The target is a DUF4314 domain-containing protein from Actinoplanes, and the sequence here may be just one domain of it.

Target sequence: MSVVRVPYLPGRPIRVGTVLTQEGELYLVRWDDGAEEEIKPGEYELLAPRDSLRFASFVDAEAVRADFEADPLGIVLRVLGENGTPMTRGQIATYLVDLGVERKRFAAKWRKVQTALASTDGVTVSGEATDLAFAWDGELAVEPVAVAEES

Its binding site combines a hydrophobic surface (Val6, Tyr8, Leu9, Tyr44, Leu46, Phe58 and Leu99) with charged residues (Glu43, Arg54 and Asp98) and exposed loop backbone. We start from a 92-residue helical minibinder that meets this site with its first and third helices.

Starting binder: SLEAKLLDDVQFVFLRLLARINALVEEGKLSSEEGKEVISLLESAYKSQLKLQEEIMEKKKKGEVSQELVDRAERHKKVFDEVMEEIKRRSQ

The two are predicted to dock like this:
Amino acid sequence: MSVVRVPYLPGRPIRVGTVLTQEGELYLVRWDDGAEEEIKPGEYELLAPRDSLRFASFVDAEAVRADFEADPLGIVLRVLGENGTPMTRGQIATYLVDLGVERKRFAAKWRKVQTALASTDGVTVSGEATDLAFAWDGELAVEPVAVAEES
Amino acid sequence: SLEAKLLDDVQFVFLRLLARINALVEEGKLSSEEGKEVISLLESAYKSQLKLQEEIMEKKKKGEVSQELVDRAERHKKVFDEVMEEIKRRSQ
Repeated sequence: MSVVRVPYLPGRPIRVGTVLTQEGELYLVRWDDGAEEEIKPGEYELLAPRDSLRFASFVDAEAVRADFEADPLGIVLRVLGENGTPMTRGQIATYLVDLGVERKRFAAKWRKVQTALASTDGVTVSGEATDLAFAWDGELAVEPVAVAEES
Repeated sequence: SLEAKLLDDVQFVFLRLLARINALVEEGKLSSEEGKEVISLLESAYKSQLKLQEEIMEKKKKGEVSQELVDRAERHKKVFDEVMEEIKRRSQ
């Protein structure tokens, strides 16, 4: 589990670290700069798996956009896995836009992605024909902590 | 719950935009075209937070959400308010 701390102004860079231990609301964090700190995560800290798209959007937003252009199906599958519940086209679009993907670029790729989703193993399609929802039960390692917590 | 997930999403967008603003302040570019665009995006996220908070308060009255979720929404709004005020001061 990673942590991102976004400093309240005056414009210091973000701080990224790894959760070493957790006891209740107290997290022992090793920051990437080597410092250790016990924290209670608040409104300025985000906890996320280091291999998640949300984490990646903080540390390398350009890579997220580039990966989407190169493999839009793969990125949408990661979105479905990361979200953990069925998503419509609009919900997938919002998730990707929140990561930093331009809405026009998502729209340009969607028709091919939708077709590929329908033929992808582990994808479940539900809902009305005019507002389909997609879920993926794949074995992406994107959220291994979530899987472990469920087992 | 849906409301808890929506608050997580708003917090994520808020923090990503704040990180961009912090970088622009460090570079002396808050008054640039990029800075104006990021501030506009943050204002839109703020409006979304306010709308979500109204929905949460309405659902609390119906017993559909917990007091803990209401309290969390209020902390998010307070943080948004503080950041928006600081940006106004720095934009003078």

Every structure and outcome here is computed, so statements about binding reflect the predicted quality of the interface, with no experiment behind them. Each step mutates the current lead, the best design so far, and is compared with it.

## Step 1: D8S

True or false: D8S would boost the binder's predicted affinity for the target.

Prediction: False; affinity goes down.

Asp8, in the first helix, only grazes target Arg54. Serine brushes Arg54 and Leu46 but has no negative charge to complement the arginine. The binder repositions, gaining contacts with target Tyr8 while its Arg75 loses a salt bridge to target Glu43, which may explain the decline.

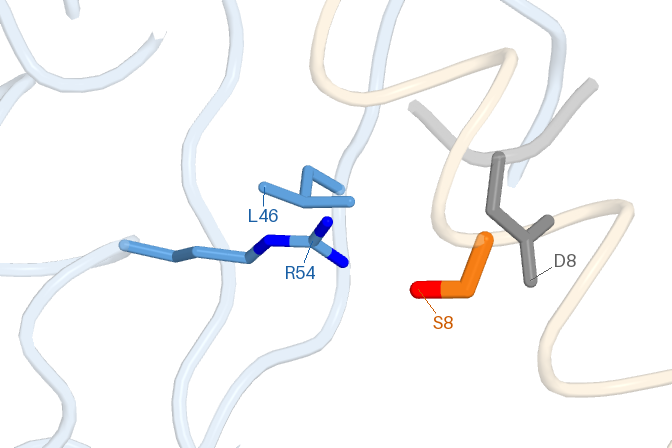
D8S near target Leu46 and Arg54, with the old side chain gray, the new one orange and target residues blue. In every panel, a dashed line is a polar contact in that particular model; the text follows the consensus of the predictions, so the two can differ.

## Step 2: D8S+Q11H

Does D8S+Q11H weaken or strengthen the modelled association with the target?

Prediction: It strengthens it.

Like the glutamine it replaces, His11 in the first helix hydrogen-bonds to the backbone of target Glu43 and Glu45. Ser8 remains peripheral, and binder Phe12 gains contact with target Leu46. Since D8S alone scores as a loss, histidine appears to make the difference, at least alongside Ser8, perhaps by holding those bonds more rigidly. Both mutations enter the current lead.

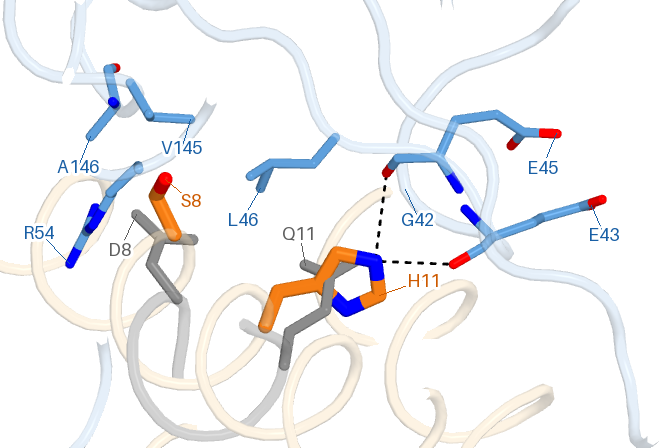
Q11H and D8S beside target Glu43, Glu45, Leu46 and Arg54.

## Step 3: A4P+L69E

Can I order A4P+L69E without worrying about losing predicted binding?

Prediction: No, binding likely drops sharply.

Ala4 only skims target Glu149, and Leu69, in the third helix, has no stable target contact. Yet the variant cannot be placed reliably. Proline may distort the first helix, or glutamate may disturb the binder's own packing; we cannot separate the two.

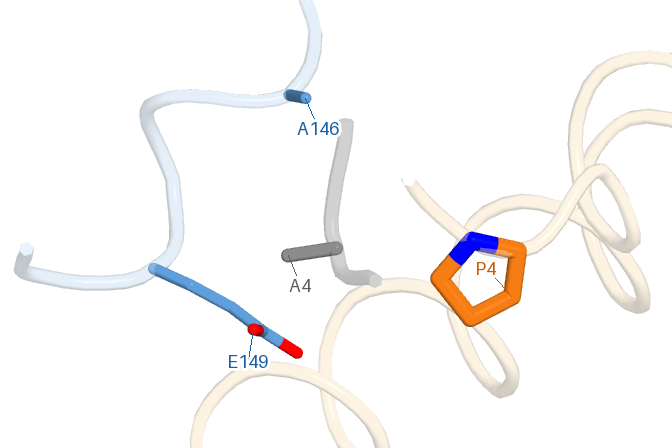
A4P overlaid on the earlier pose, near target Ala146 and Glu149.

## Step 4: H11D+L15W

What would you expect from H11D+L15W?

Prediction: Expect much weaker binding.

No dependable complex emerges. In the current lead, Leu15 nestles among target Val6, Tyr44, Glu45, Leu46 and Phe58, where tryptophan may be too large. Aspartate at 11 would bring negative charge toward target Glu43 and Glu45 and cannot donate histidine's hydrogen bonds. Either could be responsible.

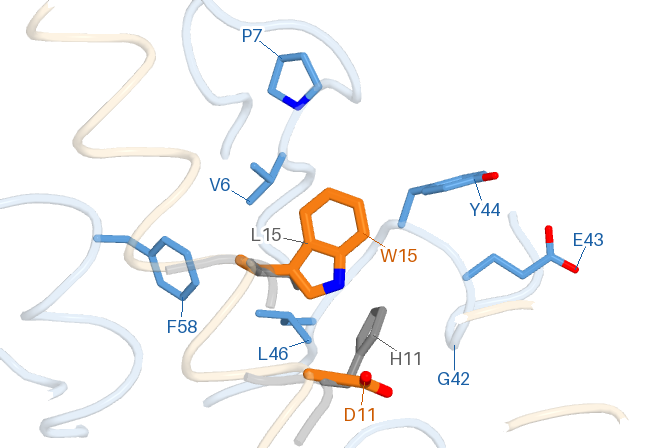
L15W and H11D with target Val6, Glu43, Tyr44, Leu46 and Phe58.

## Step 5: M84K

True or false: M84K would raise the computed affinity.

Prediction: False; affinity falls.

Met84, in the third helix, makes no lasting target contact, whereas lysine forms a salt bridge with target Asp98. But the binder moves: its Val79 leaves target Glu43 and Tyr44, and its Phe12 leaves Leu46. The new charge pair and contacts gained elsewhere apparently do not repay that lost packing.

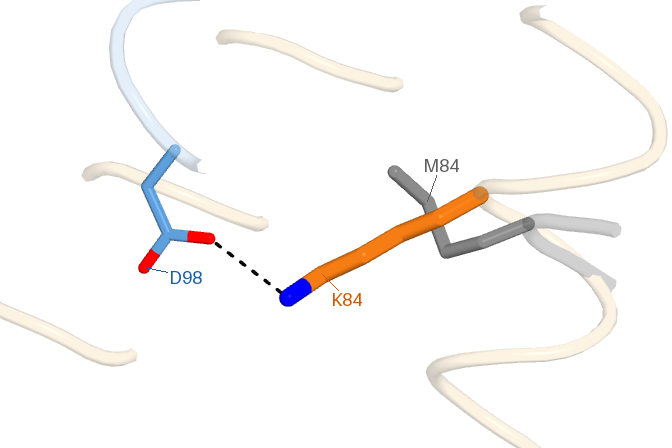
M84K and target Asp98, with the old binder overlaid on the new pose.

## Step 6: L18I+N22Y

Is L18I+N22Y predicted to weaken or strengthen the association?

Prediction: It weakens it greatly.

Both positions lie in the first helix. Leu18 rests against target Val6 and Tyr44, while Asn22 hydrogen-bonds to the backbone of target Pro7 and touches Pro10. The variant finds no convincing placement. Isoleucine's branching may fit poorly, or tyrosine may be too bulky to reproduce asparagine's bond.

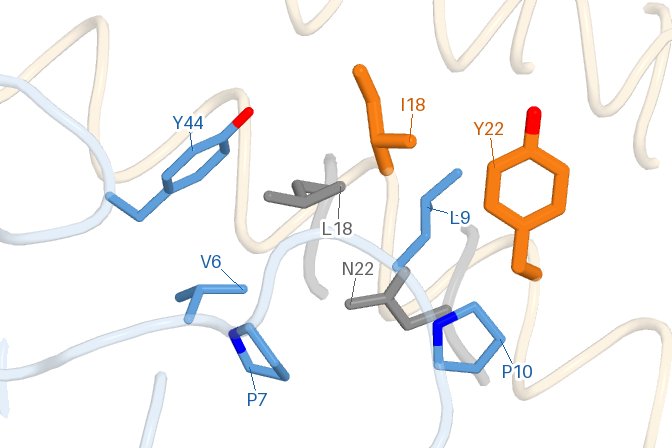
N22Y and L18I overlaid on the earlier pose, beside target Val6, Pro7, Pro10 and Tyr44.

## Step 7: R75E

Can I order R75E and expect binding to hold?

Prediction: No, binding likely drops.

Arg75, in the third helix, forms a salt bridge with target Glu25, hydrogen-bonds to the Pro41 backbone and lies against Lys40 and Glu43. Glutamate keeps only the Glu43 contact. Despite the nearby lysine, this acidic patch seems to prefer a positive partner.

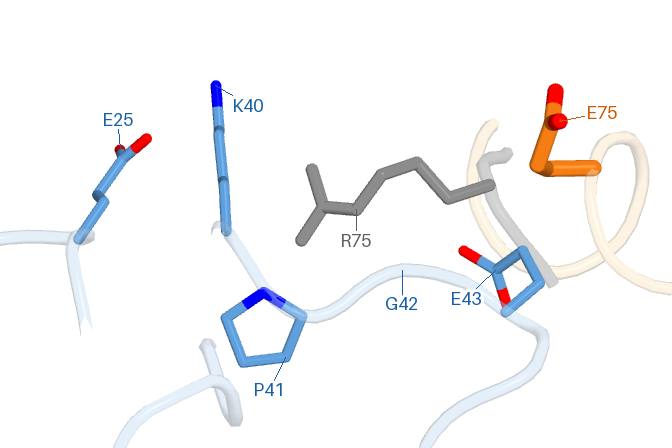
R75E among target Glu25, Lys40, Pro41 and Glu43.

## Step 8: E43Q

What would you expect if the binder carried E43Q?

Prediction: Expect far weaker binding.

This is the binder's own Glu43, in the second helix, with no consistent target contact. Even so, removing its charge leaves the complex without a trustworthy model. The interface contacts do not explain why.

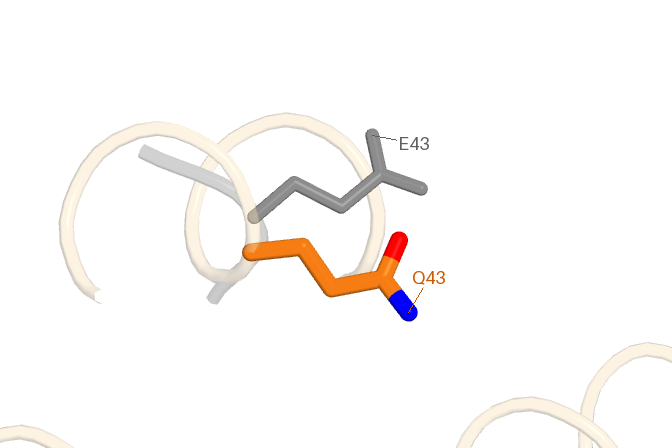
E43Q overlaid on the earlier pose, with no target residue close enough to draw.

## Step 9: R16F

True or false: R16F would improve predicted affinity.

Prediction: False; affinity declines.

From the first helix, Arg16 hydrogen-bonds to the backbone of target Ser57, Asp98 and Leu99 and leans on Phe58. Phenylalanine touches all of these, plus Gly100, but its ring cannot donate hydrogen bonds. Broader packing seems a poor trade for satisfying that backbone.

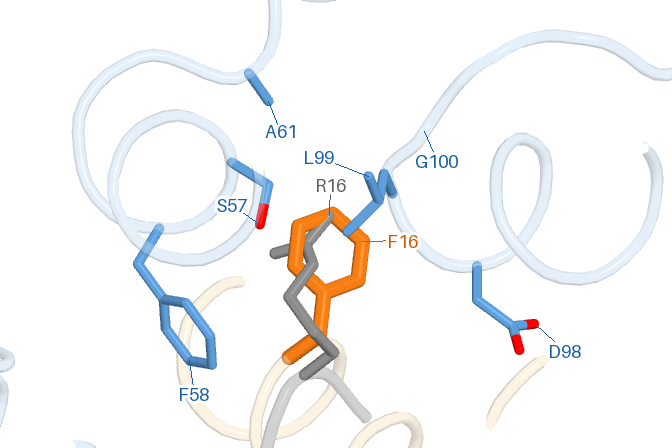
R16F facing target Ser57, Phe58, Asp98, Leu99 and Gly100.

## Step 10: L18R+E86R

Does L18R+E86R weaken or strengthen the computed association?

Prediction: It weakens it severely.

No reliable binding arrangement appears. Arginine at 18 would put a charge where leucine meets target Val6 and Tyr44, which is plausibly costly. However, Glu86, which touches target Tyr8 from the third helix, also reverses charge, so the cause stays open.

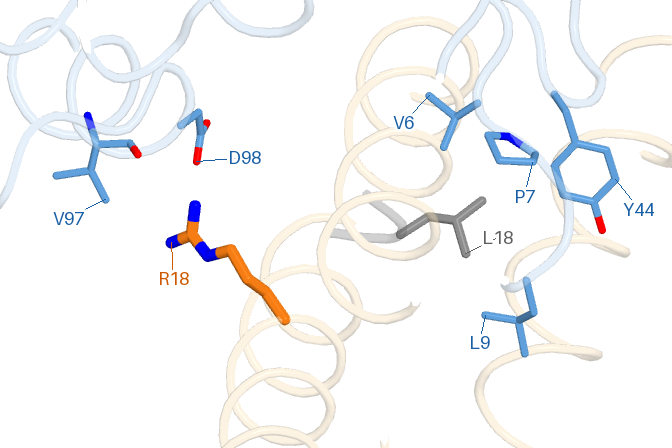
L18R overlaid on the earlier pose, near target Val6, Leu9 and Tyr44.

## Step 11: H11K+R16M

Can I order H11K+R16M without risking predicted binding?

Prediction: No, binding likely falls steeply.

Both original residues hydrogen-bond to target backbone, His11 at Glu43 and Glu45, and Arg16 at Ser57, Asp98 and Leu99. Methionine cannot replace arginine's bonds, and flexible lysine may not match histidine's geometry. The variant has no credible docked position, and either mutation could contribute.

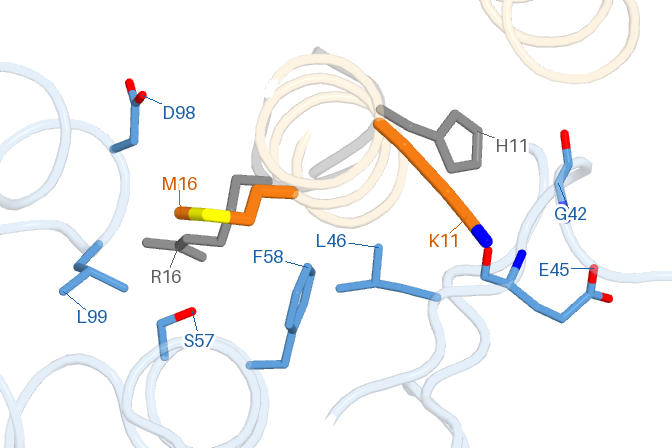
R16M and H11K overlaid on the earlier pose, near target Glu45, Ser57, Asp98 and Leu99.

## Step 12: E26A

What would you expect from E26A?

Prediction: Expect stronger binding, probably.

Position 26, late in the first helix, only brushes target Gly11 before and after. Elsewhere, binder Ile21 gains contact with target Leu9, and the backbone of binder Glu82 hydrogen-bonds to target Tyr8. Arg16 trades its hydrogen bond to target Leu99 for packing, and binder Leu15 loses target Leu46. Alanine may steady the helix or let it settle against the target's loop, though the contacts leave this uncertain. E26A joins the current lead.

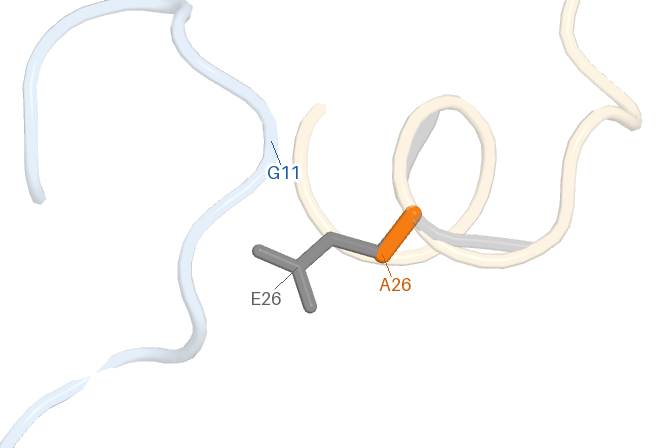
E26A near target Gly11, with the old binder overlaid on the new pose.

## Step 13: K47R

True or false: K47R would boost modelled affinity.

Prediction: False; affinity goes down sharply.

Lys47, in the second helix, has no regular target partner. Arginine reaches target Glu43 and makes a salt bridge, but the binder is displaced. Its Leu18 and Ile21 lose target Leu9, and its Arg16 loses Leu99. That hydrophobic packing may matter more than the added bridge.

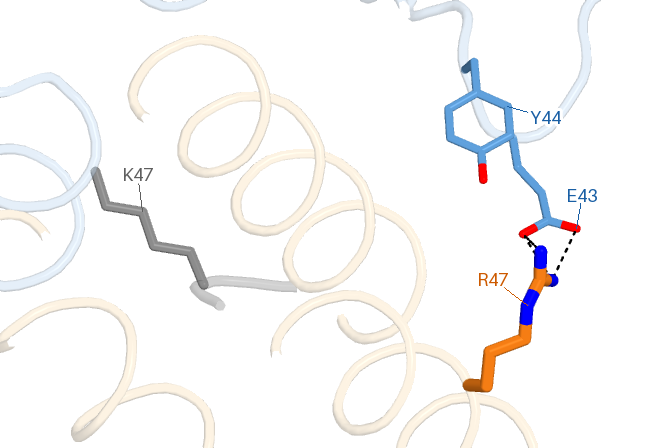
K47R near target Glu43 and Tyr44, with the old binder overlaid on the new pose.

## Step 14: R16K+K47R

Is R16K+K47R expected to weaken or strengthen the association?

Prediction: It weakens it greatly.

Lys16 keeps contact with target Phe58 and hydrogen-bonds to Ser57, but gives up arginine's hold on Asp98 and Leu99. Arg47 again pairs with target Glu43, and the repositioned binder again loses packing against target Leu9. K47R alone already brings a large predicted loss, so lysine's share is unclear.

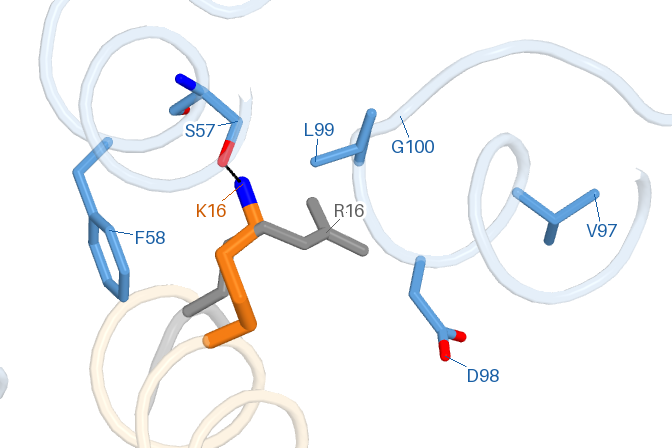
R16K beside target Ser57, Phe58, Asp98 and Leu99.

## Step 15: K47R+M84K

Can I order K47R+M84K and count on the predicted binding?

Prediction: No, binding likely drops.

Two positions that lacked stable target contacts now form salt bridges, Arg47 with target Glu43 and Lys84 with target Asp98. The binder moves once more: its Phe12 loses target Leu46, its Leu18 loses Leu9, and its Arg16 switches its hydrogen bond from the Asp98 backbone to that of Leu99. The predicted loss is milder than with K47R alone, but the bridges still seem to cost existing fit.

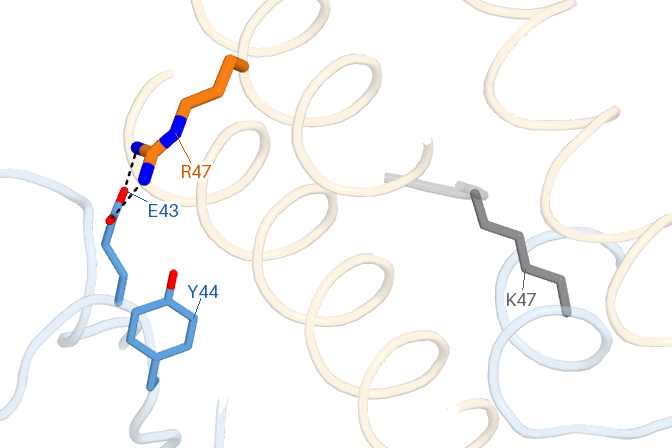
K47R in the double mutant, near target Glu43 and Tyr44, with the old binder overlaid on the new pose.

## What this target wants

The best design overall carries D8S+Q11H+E26A. Its interface is modelled with confidence, and it is predicted to bind better than the start.

Final binder: SLEAKLLSDVHFVFLRLLARINALVAEGKLSSEEGKEVISLLESAYKSQLKLQEEIMEKKKKGEVSQELVDRAERHKKVFDEVMEEIKRRSQ

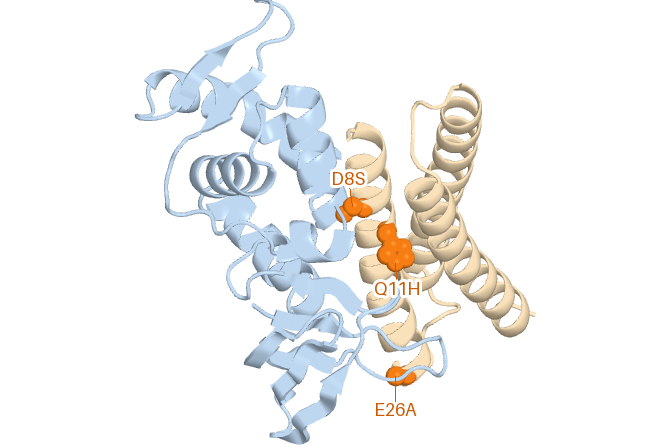
The final complex, with the target pale blue, the binder pale orange and side chains that differ from the start as orange spheres.

The predictions favor a hydrophobic face on the binder's first helix. Phe12 meets target Leu46, Phe58 and Leu99, while Leu15, Leu18, Ala19 and Ile21 together cover Val6, Leu9, Tyr44 and Phe58. From the third helix, Val79, Val83 and Ile87 add packing against target Tyr44, Tyr8 and Leu9, respectively.

Around that face, they favor hydrogen-bond donors directed at target backbone: His11 at Glu43, Arg16 at Asp98 and Asn22 at Pro7. Binder Asp9 complements target Arg54, positive charge at 75 suits the patch around target Glu43, and small alanine is preferred to glutamate at 26.

They argue against replacing Arg16 with a nonpolar residue, reversing the charge at 75, neutralizing the binder's Glu43, or adding salt bridges from 47 or 84 that move the binder. Extra bulk at 15 or 22, charge at 18 and proline at 4 are also suspect, though each appears only alongside another mutation.